# Tuning a minibinder against a Burkholderia dioxygenase domain protein

The target is the prolyl 4-hydroxylase alpha subunit Fe(2+) 2OG dioxygenase domain-containing protein from Burkholderia ubonensis.

Target sequence: MRYVATGSHFRFYRYREGQYFKPHRDGSQQDGQNESRVTAFFYLNDADGGETVPMPYGPREQWAYRPISPRAGDALLFEHRVWHEGRSVNSGEKYVLRTDLFYTERINLVES

Starting binder: HLNGGFDEVDVSLSPEEQRELADAQRRAIEAAERRARAEGRAGDVQLPWSRLPEDVKRFLERVAREALAELARR

Computed backbone of the complex, before any changes:
């Protein structure tokens, strides 16, 4: 599979104080021979709370997963299959732009 | 509840904006891969990337303002 495009459909999320997103995995989108595999979050402001917490070993494991604090201008990339949550916003608001990265069948290799 | 009530707005981008975002994402992917390689995690795409270029940040701020204006009209 090789990266070919960003999807043209972009989702903007606004979390107000107390809002959150419980642990989940993102869905994959199909467009012809292309399928999305990677989520890209672009953080548009600094937020108080509202950490994104990737859970690469699953939500039921007793690991100390590292929370990622939203910082304006940062991006976070992760495969759709990775469990993650958005923690509650403590005060103010949190703005995130989400898009998907699409991949296609290999054109015989990325490194060839 | 499933998601705790956050707002979600679909954003349509012009062809020029789509190209700008694709360039930004390509740069972010390349930087994440370089960082992963330097840290011995080659092939792991689940990594934080920080410090997007300033032109990318300004572009994303424009997108955010459009989305917030759309929410306000609702």

The structures and binding effects described here, however plausible, are computed predictions and have not been measured.

## Design 1

The starting binder, our first incumbent, receives F to I at position 6, I to L at position 29 and A to D at position 64. F6 nestles against target Y13, Y15 and F21, I29 against target Y3 and L101, and A64 against target L44.

Compared with the incumbent, these substitutions are predicted to reduce affinity sharply and are discarded. No reliable pose emerges. Losing an aromatic ring or burying a charge could each be responsible.

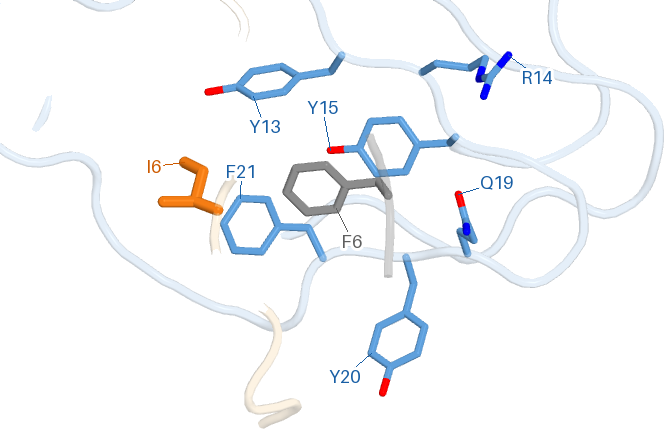
F to I at position 6, overlaid on the earlier pose near target Y13, Y15 and F21, with the old side chain gray, the new orange and target residues blue. Dashes in these pictures mark polar contacts in a single prediction; the description keeps to bonds found in a majority of the models.

## Design 2

This design combines V to A at position 11, I to E at position 29 and L to V at position 47. The V11 and L47 backbones hydrogen-bond to target F10 and L77 respectively, while I29 touches target Y3 and L101.

Should these be adopted, the target is expected to be held more weakly, so the incumbent stays. The pose is uncertain, but glutamate may suit the hydrophobic patch poorly.

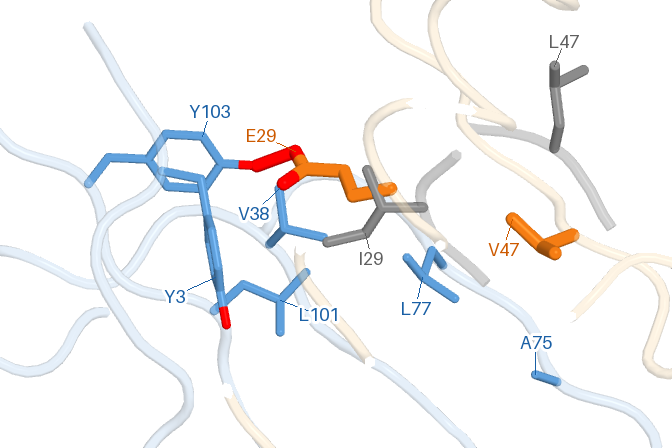
I to E at position 29 and L to V at position 47, with target Y3, L77 and L101.

## Design 3

A to I at position 67 enlarges a second-helix residue resting on target F12.

Applied to the incumbent, it strongly disfavors predicted binding and is dropped. No dependable pose shows why, though there may be room only for a small side chain.

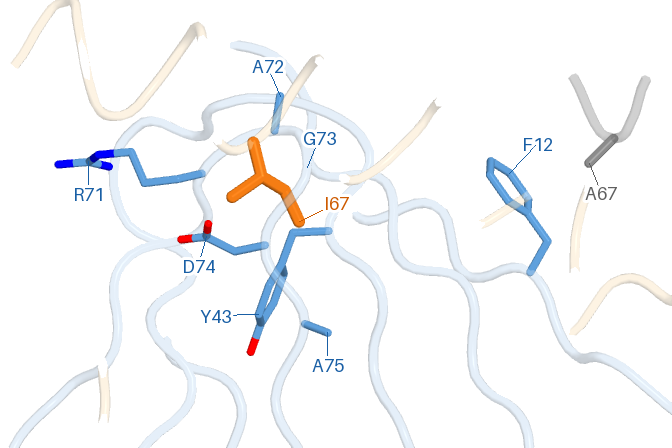
A to I at position 67, overlaid on the earlier pose, with target F12.

## Design 4

L to V at position 52 shortens a loop residue that contacts target F42, G73 and A75.

When it is introduced, the modelled complex is weaker, so leucine stays. The new contacts cannot be placed confidently; valine perhaps lacks the reach to fill this site.

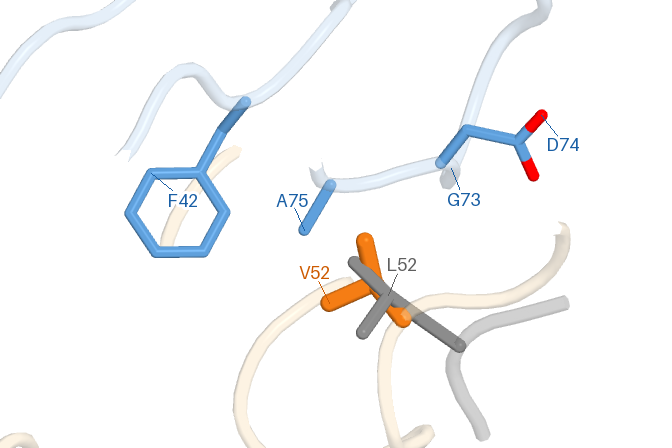
L to V at position 52, with target F42, G73 and A75.

## Design 5

Next come D to E at position 7, R to E at position 27 and S to V at position 50. First-strand D7 forms salt bridges with target R14 and R16, helical R27 has no lasting contact, and second-strand S50 grazes target D74 and A75.

With these substitutions, the design is predicted to rank above the incumbent, and replaces it. E7 keeps the bridge to target R14, and E27 remains uninvolved. V50 and P48 gain backbone hydrogen bonds to target A75 and L77, suggesting better strand pairing, although no single substitution can be credited.

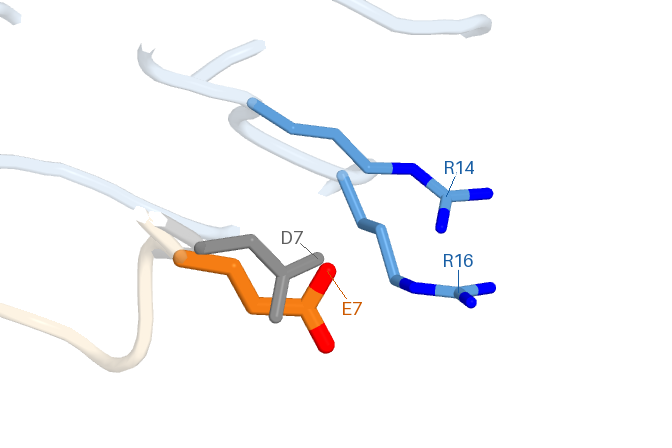
D to E at position 7, with target R14 and R16.

## Design 6

Here Q to L at position 46 joins L to G at position 52 and A to F at position 64. Q46 brushes target L77 and F78, L52 lies on target F42, G73 and A75, and A64 now touches target F12.

The set is predicted to reduce affinity relative to the incumbent and is rejected. The pose shifts: L46 meets target L76 and F64 reaches target F12, L44 and Y95, but G52 disengages. Losing that leucine anchor may outweigh the added packing.

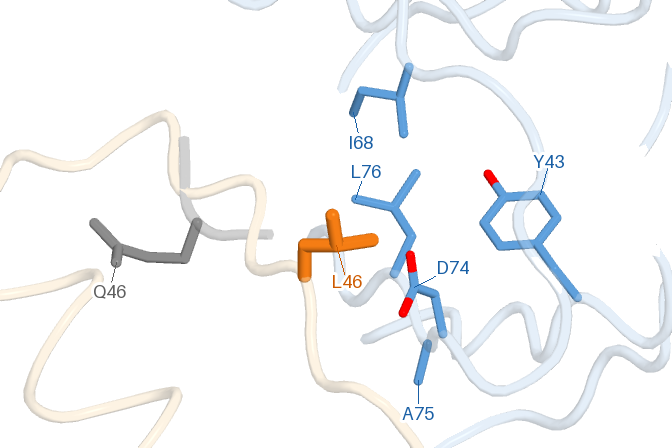
Q to L at position 46 near target L76, with the old binder overlaid on the new pose.

## Design 7

N to G at position 3 accompanies P to V at position 48. Loop residue N3 touches target F21, while P48 both packs against target L77 and pairs with its backbone.

Should both be adopted, the target is expected to be held more tightly, and both carry forward. G3 only skims target Y20, V48 keeps the backbone bond, and binder Q46 gains one to target E79. Valine's preference for strands may extend the pairing, though glycine could also contribute.

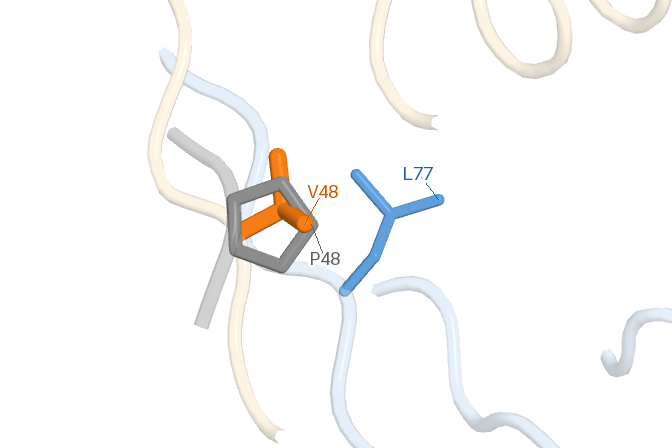
P to V at position 48, with target L77.

## Design 8

This design pairs G to A at position 3 with L to R at position 47. G3 skims target Y20, and L47 sits against target P54, L76 and F78.

Applied to the incumbent, the pair strongly disfavors computed binding and is dropped. A3 behaves like glycine, but R47 leaves target P54 and F78 for Y65 and I68, and the backbone bond to target E79 disappears. This hydrophobic surface probably accommodates a long, charged side chain poorly.

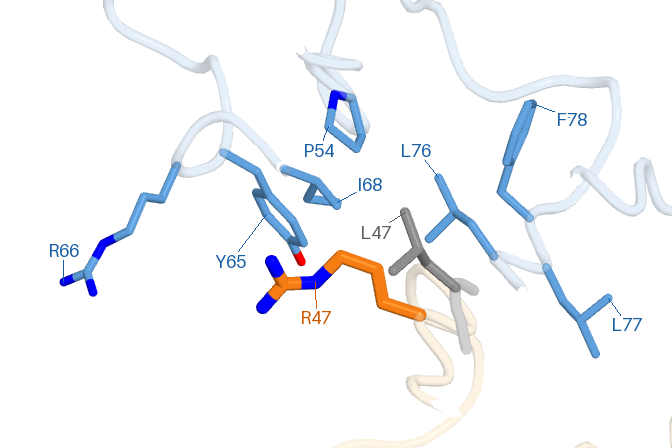
L to R at position 47, with target P54, Y65, I68, L76 and F78.

## Design 9

Q to E at position 46 comes with L to M at position 47. Q46 pairs with the backbone of target E79, and L47 contacts target P54, L76 and F78.

When both are introduced, the predicted complex is weaker, and neither is kept. Those contacts survive, and M47 adds target Y65, so they offer little explanation. Repulsion between E46 and target E79, or methionine's flexibility, might matter.

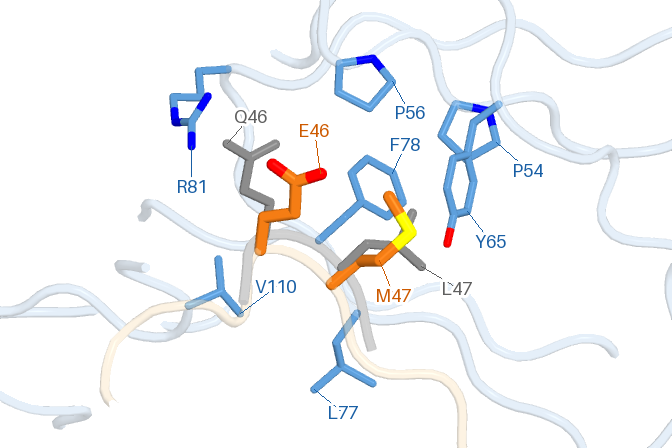
L to M at position 47 and Q to E at position 46, with target P54, Y65 and F78.

## Design 10

Q to S at position 25 trims a first-helix residue that hydrogen-bonds to target T6 and touches target F42 and L77.

With serine, the design is predicted to rank above the incumbent, and takes its place. S25 trades those contacts for target L101, while binder A22 settles against target T6. A smaller side chain may let the helix seat more comfortably.

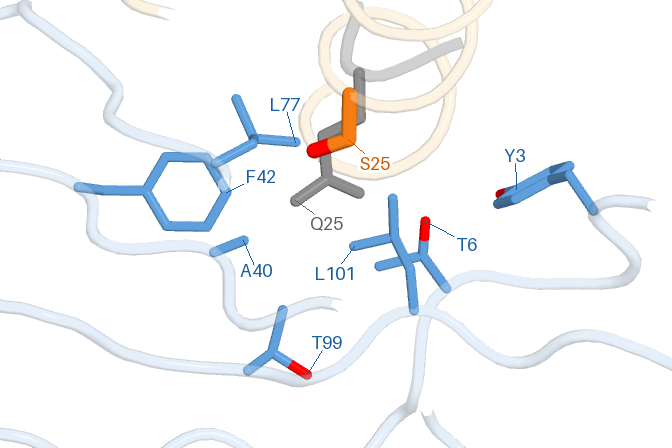
Q to S at position 25, with target T6, F42, L77 and L101.

## Design 11

The substitutions are G to H at position 5, Q to V at position 18 and V to H at position 50. The G5 and V50 backbones bond to target Q19 and A75 respectively, and Q18 leans on target F10.

Together they are predicted to reduce affinity greatly, so the incumbent stands. H5 bonds to the backbone of target Y20, V18 adds target S8, and H50 keeps its pairing. Binder W49 loses target I68 and L76, hinting at a disturbed second strand, but the cause is not isolated.

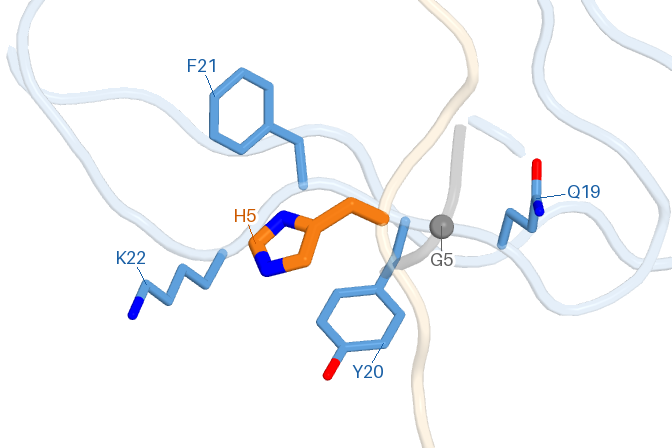
G to H at position 5, with target Q19 and Y20.

## Design 12

L to V at position 47 now appears alone, where leucine contacts target P54, L76 and F78.

Should it be adopted, the target is expected to be held about equally tightly, so the incumbent remains. V47 retains those partners and adds target Y65. Either branched hydrophobic residue apparently fits.

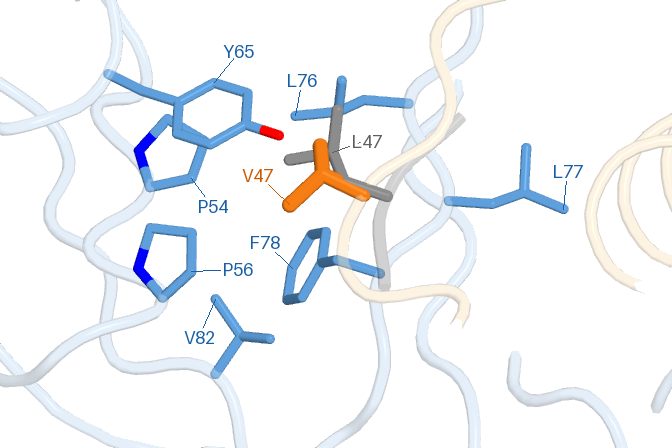
L to V at position 47, with target P54, Y65, L76 and F78.

## Design 13

D to E at position 10 accompanies Q to L at position 46. D10 hydrogen-bonds to target H9, while Q46 pairs with target E79 and touches target R81.

Applied to the incumbent, the pair is roughly neutral for predicted binding and is not retained. E10 keeps target H9, and L46 bonds to and packs against target E79. Preserved hydrogen bonding may explain the tolerance.

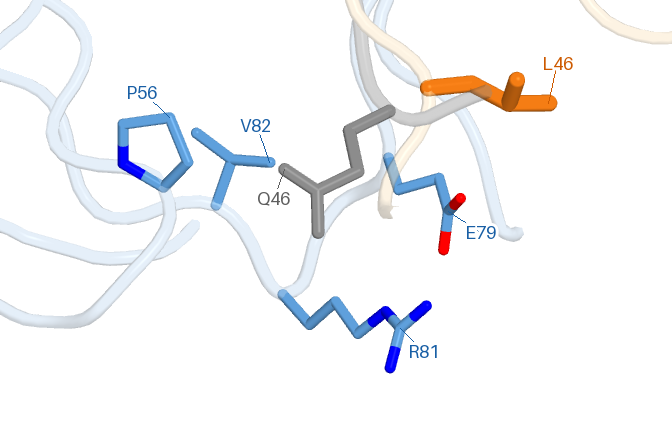
Q to L at position 46, with target E79 and R81.

## Design 14

L to I at position 60 reshapes a second-helix residue touching target L44.

When it is introduced, the modelled complex is about as tight, and leucine stays. I60 meets the same partner, presumably offering a similar hydrophobic surface.

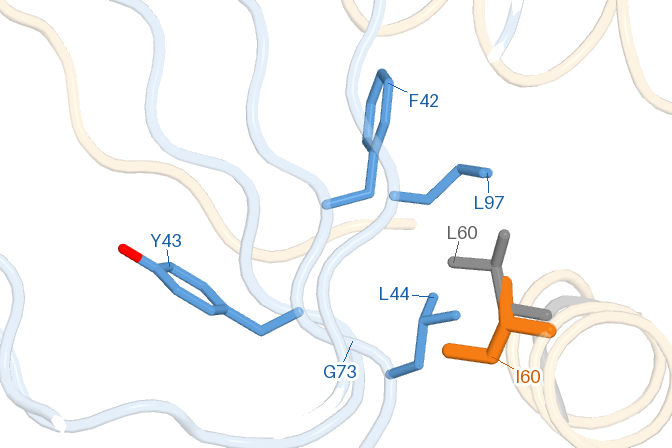
L to I at position 60, with target L44.

## Design 15

This design makes R to Q at position 26 and W to Y at position 49. R26 rests on target Y3; W49 contacts target I68 and L76 and hydrogen-bonds to target D74.

With both, the design is predicted to rank alongside the incumbent, which stays. The new residues keep these contacts, suggesting that tyrosine can supply tryptophan's aromatic face and hydrogen bond.

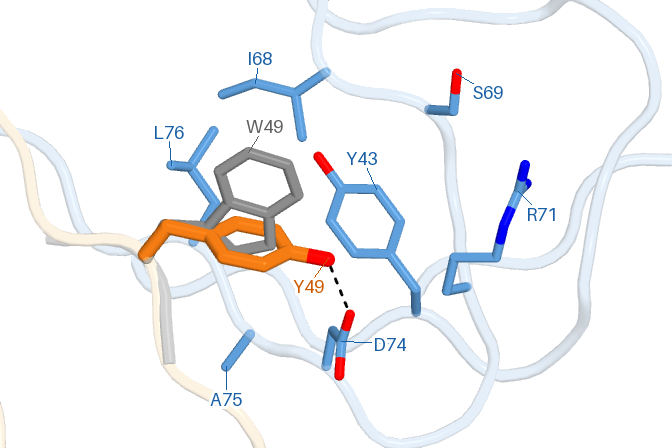
W to Y at position 49, with target I68, D74 and L76.

## Design 16

V to P at position 45 joins Q to L at position 46 and L to V at position 47. V45 grazes target E79, Q46 engages target E79 and R81, and L47 contacts target P54, L76 and F78.

Compared with the incumbent, the trio is predicted to enhance affinity and is adopted. P45 packs against target P56, Y57 and R81, L46 holds target E79, and V47 meets target P54, P56, Y65, F78 and V82. Proline may stiffen the loop into a complementary shape, but it is never tested alone, and the three may cooperate.

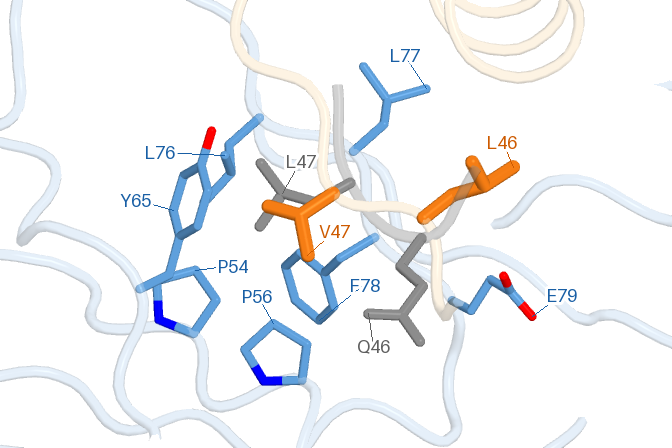
L to V at position 47 and Q to L at position 46, with target P54, P56, F78 and E79.

## What the target wants

Design 16 is the best overall, predicted to bind far better than the starting binder.

Final sequence: HLGGGFEEVDVSLSPEEQRELADASREAIEAAERRARAEGRAGDPLVVWVRLPEDVKRFLERVAREALAELARR

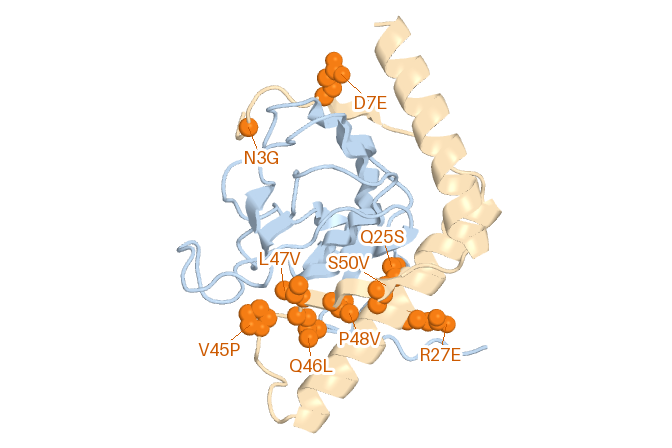
The final complex, with the target pale blue, the binder pale orange and side chains that differ from the start as orange spheres.

The predictions favor two binder strands pairing with the target's backbone: binder positions 7, 9 and 11 along target R14, F12 and F10, and positions 46, 48 and 50 along target E79, L77 and A75. The favored combinations place an acidic residue at 7, proline at 45 and valines at 48 and 50.

They also favor a small serine at binder position 25, leucine or valine at 47, leucine at 52 and alanine at 67, while accepting tryptophan or tyrosine at 49 and leucine or isoleucine at 60.

They argue against enlarging position 67 or shortening 52. Charges at 29, 46, 47 or 64, and replacing binder G5 or F6, also look unfavorable, though that evidence comes only from combined substitutions.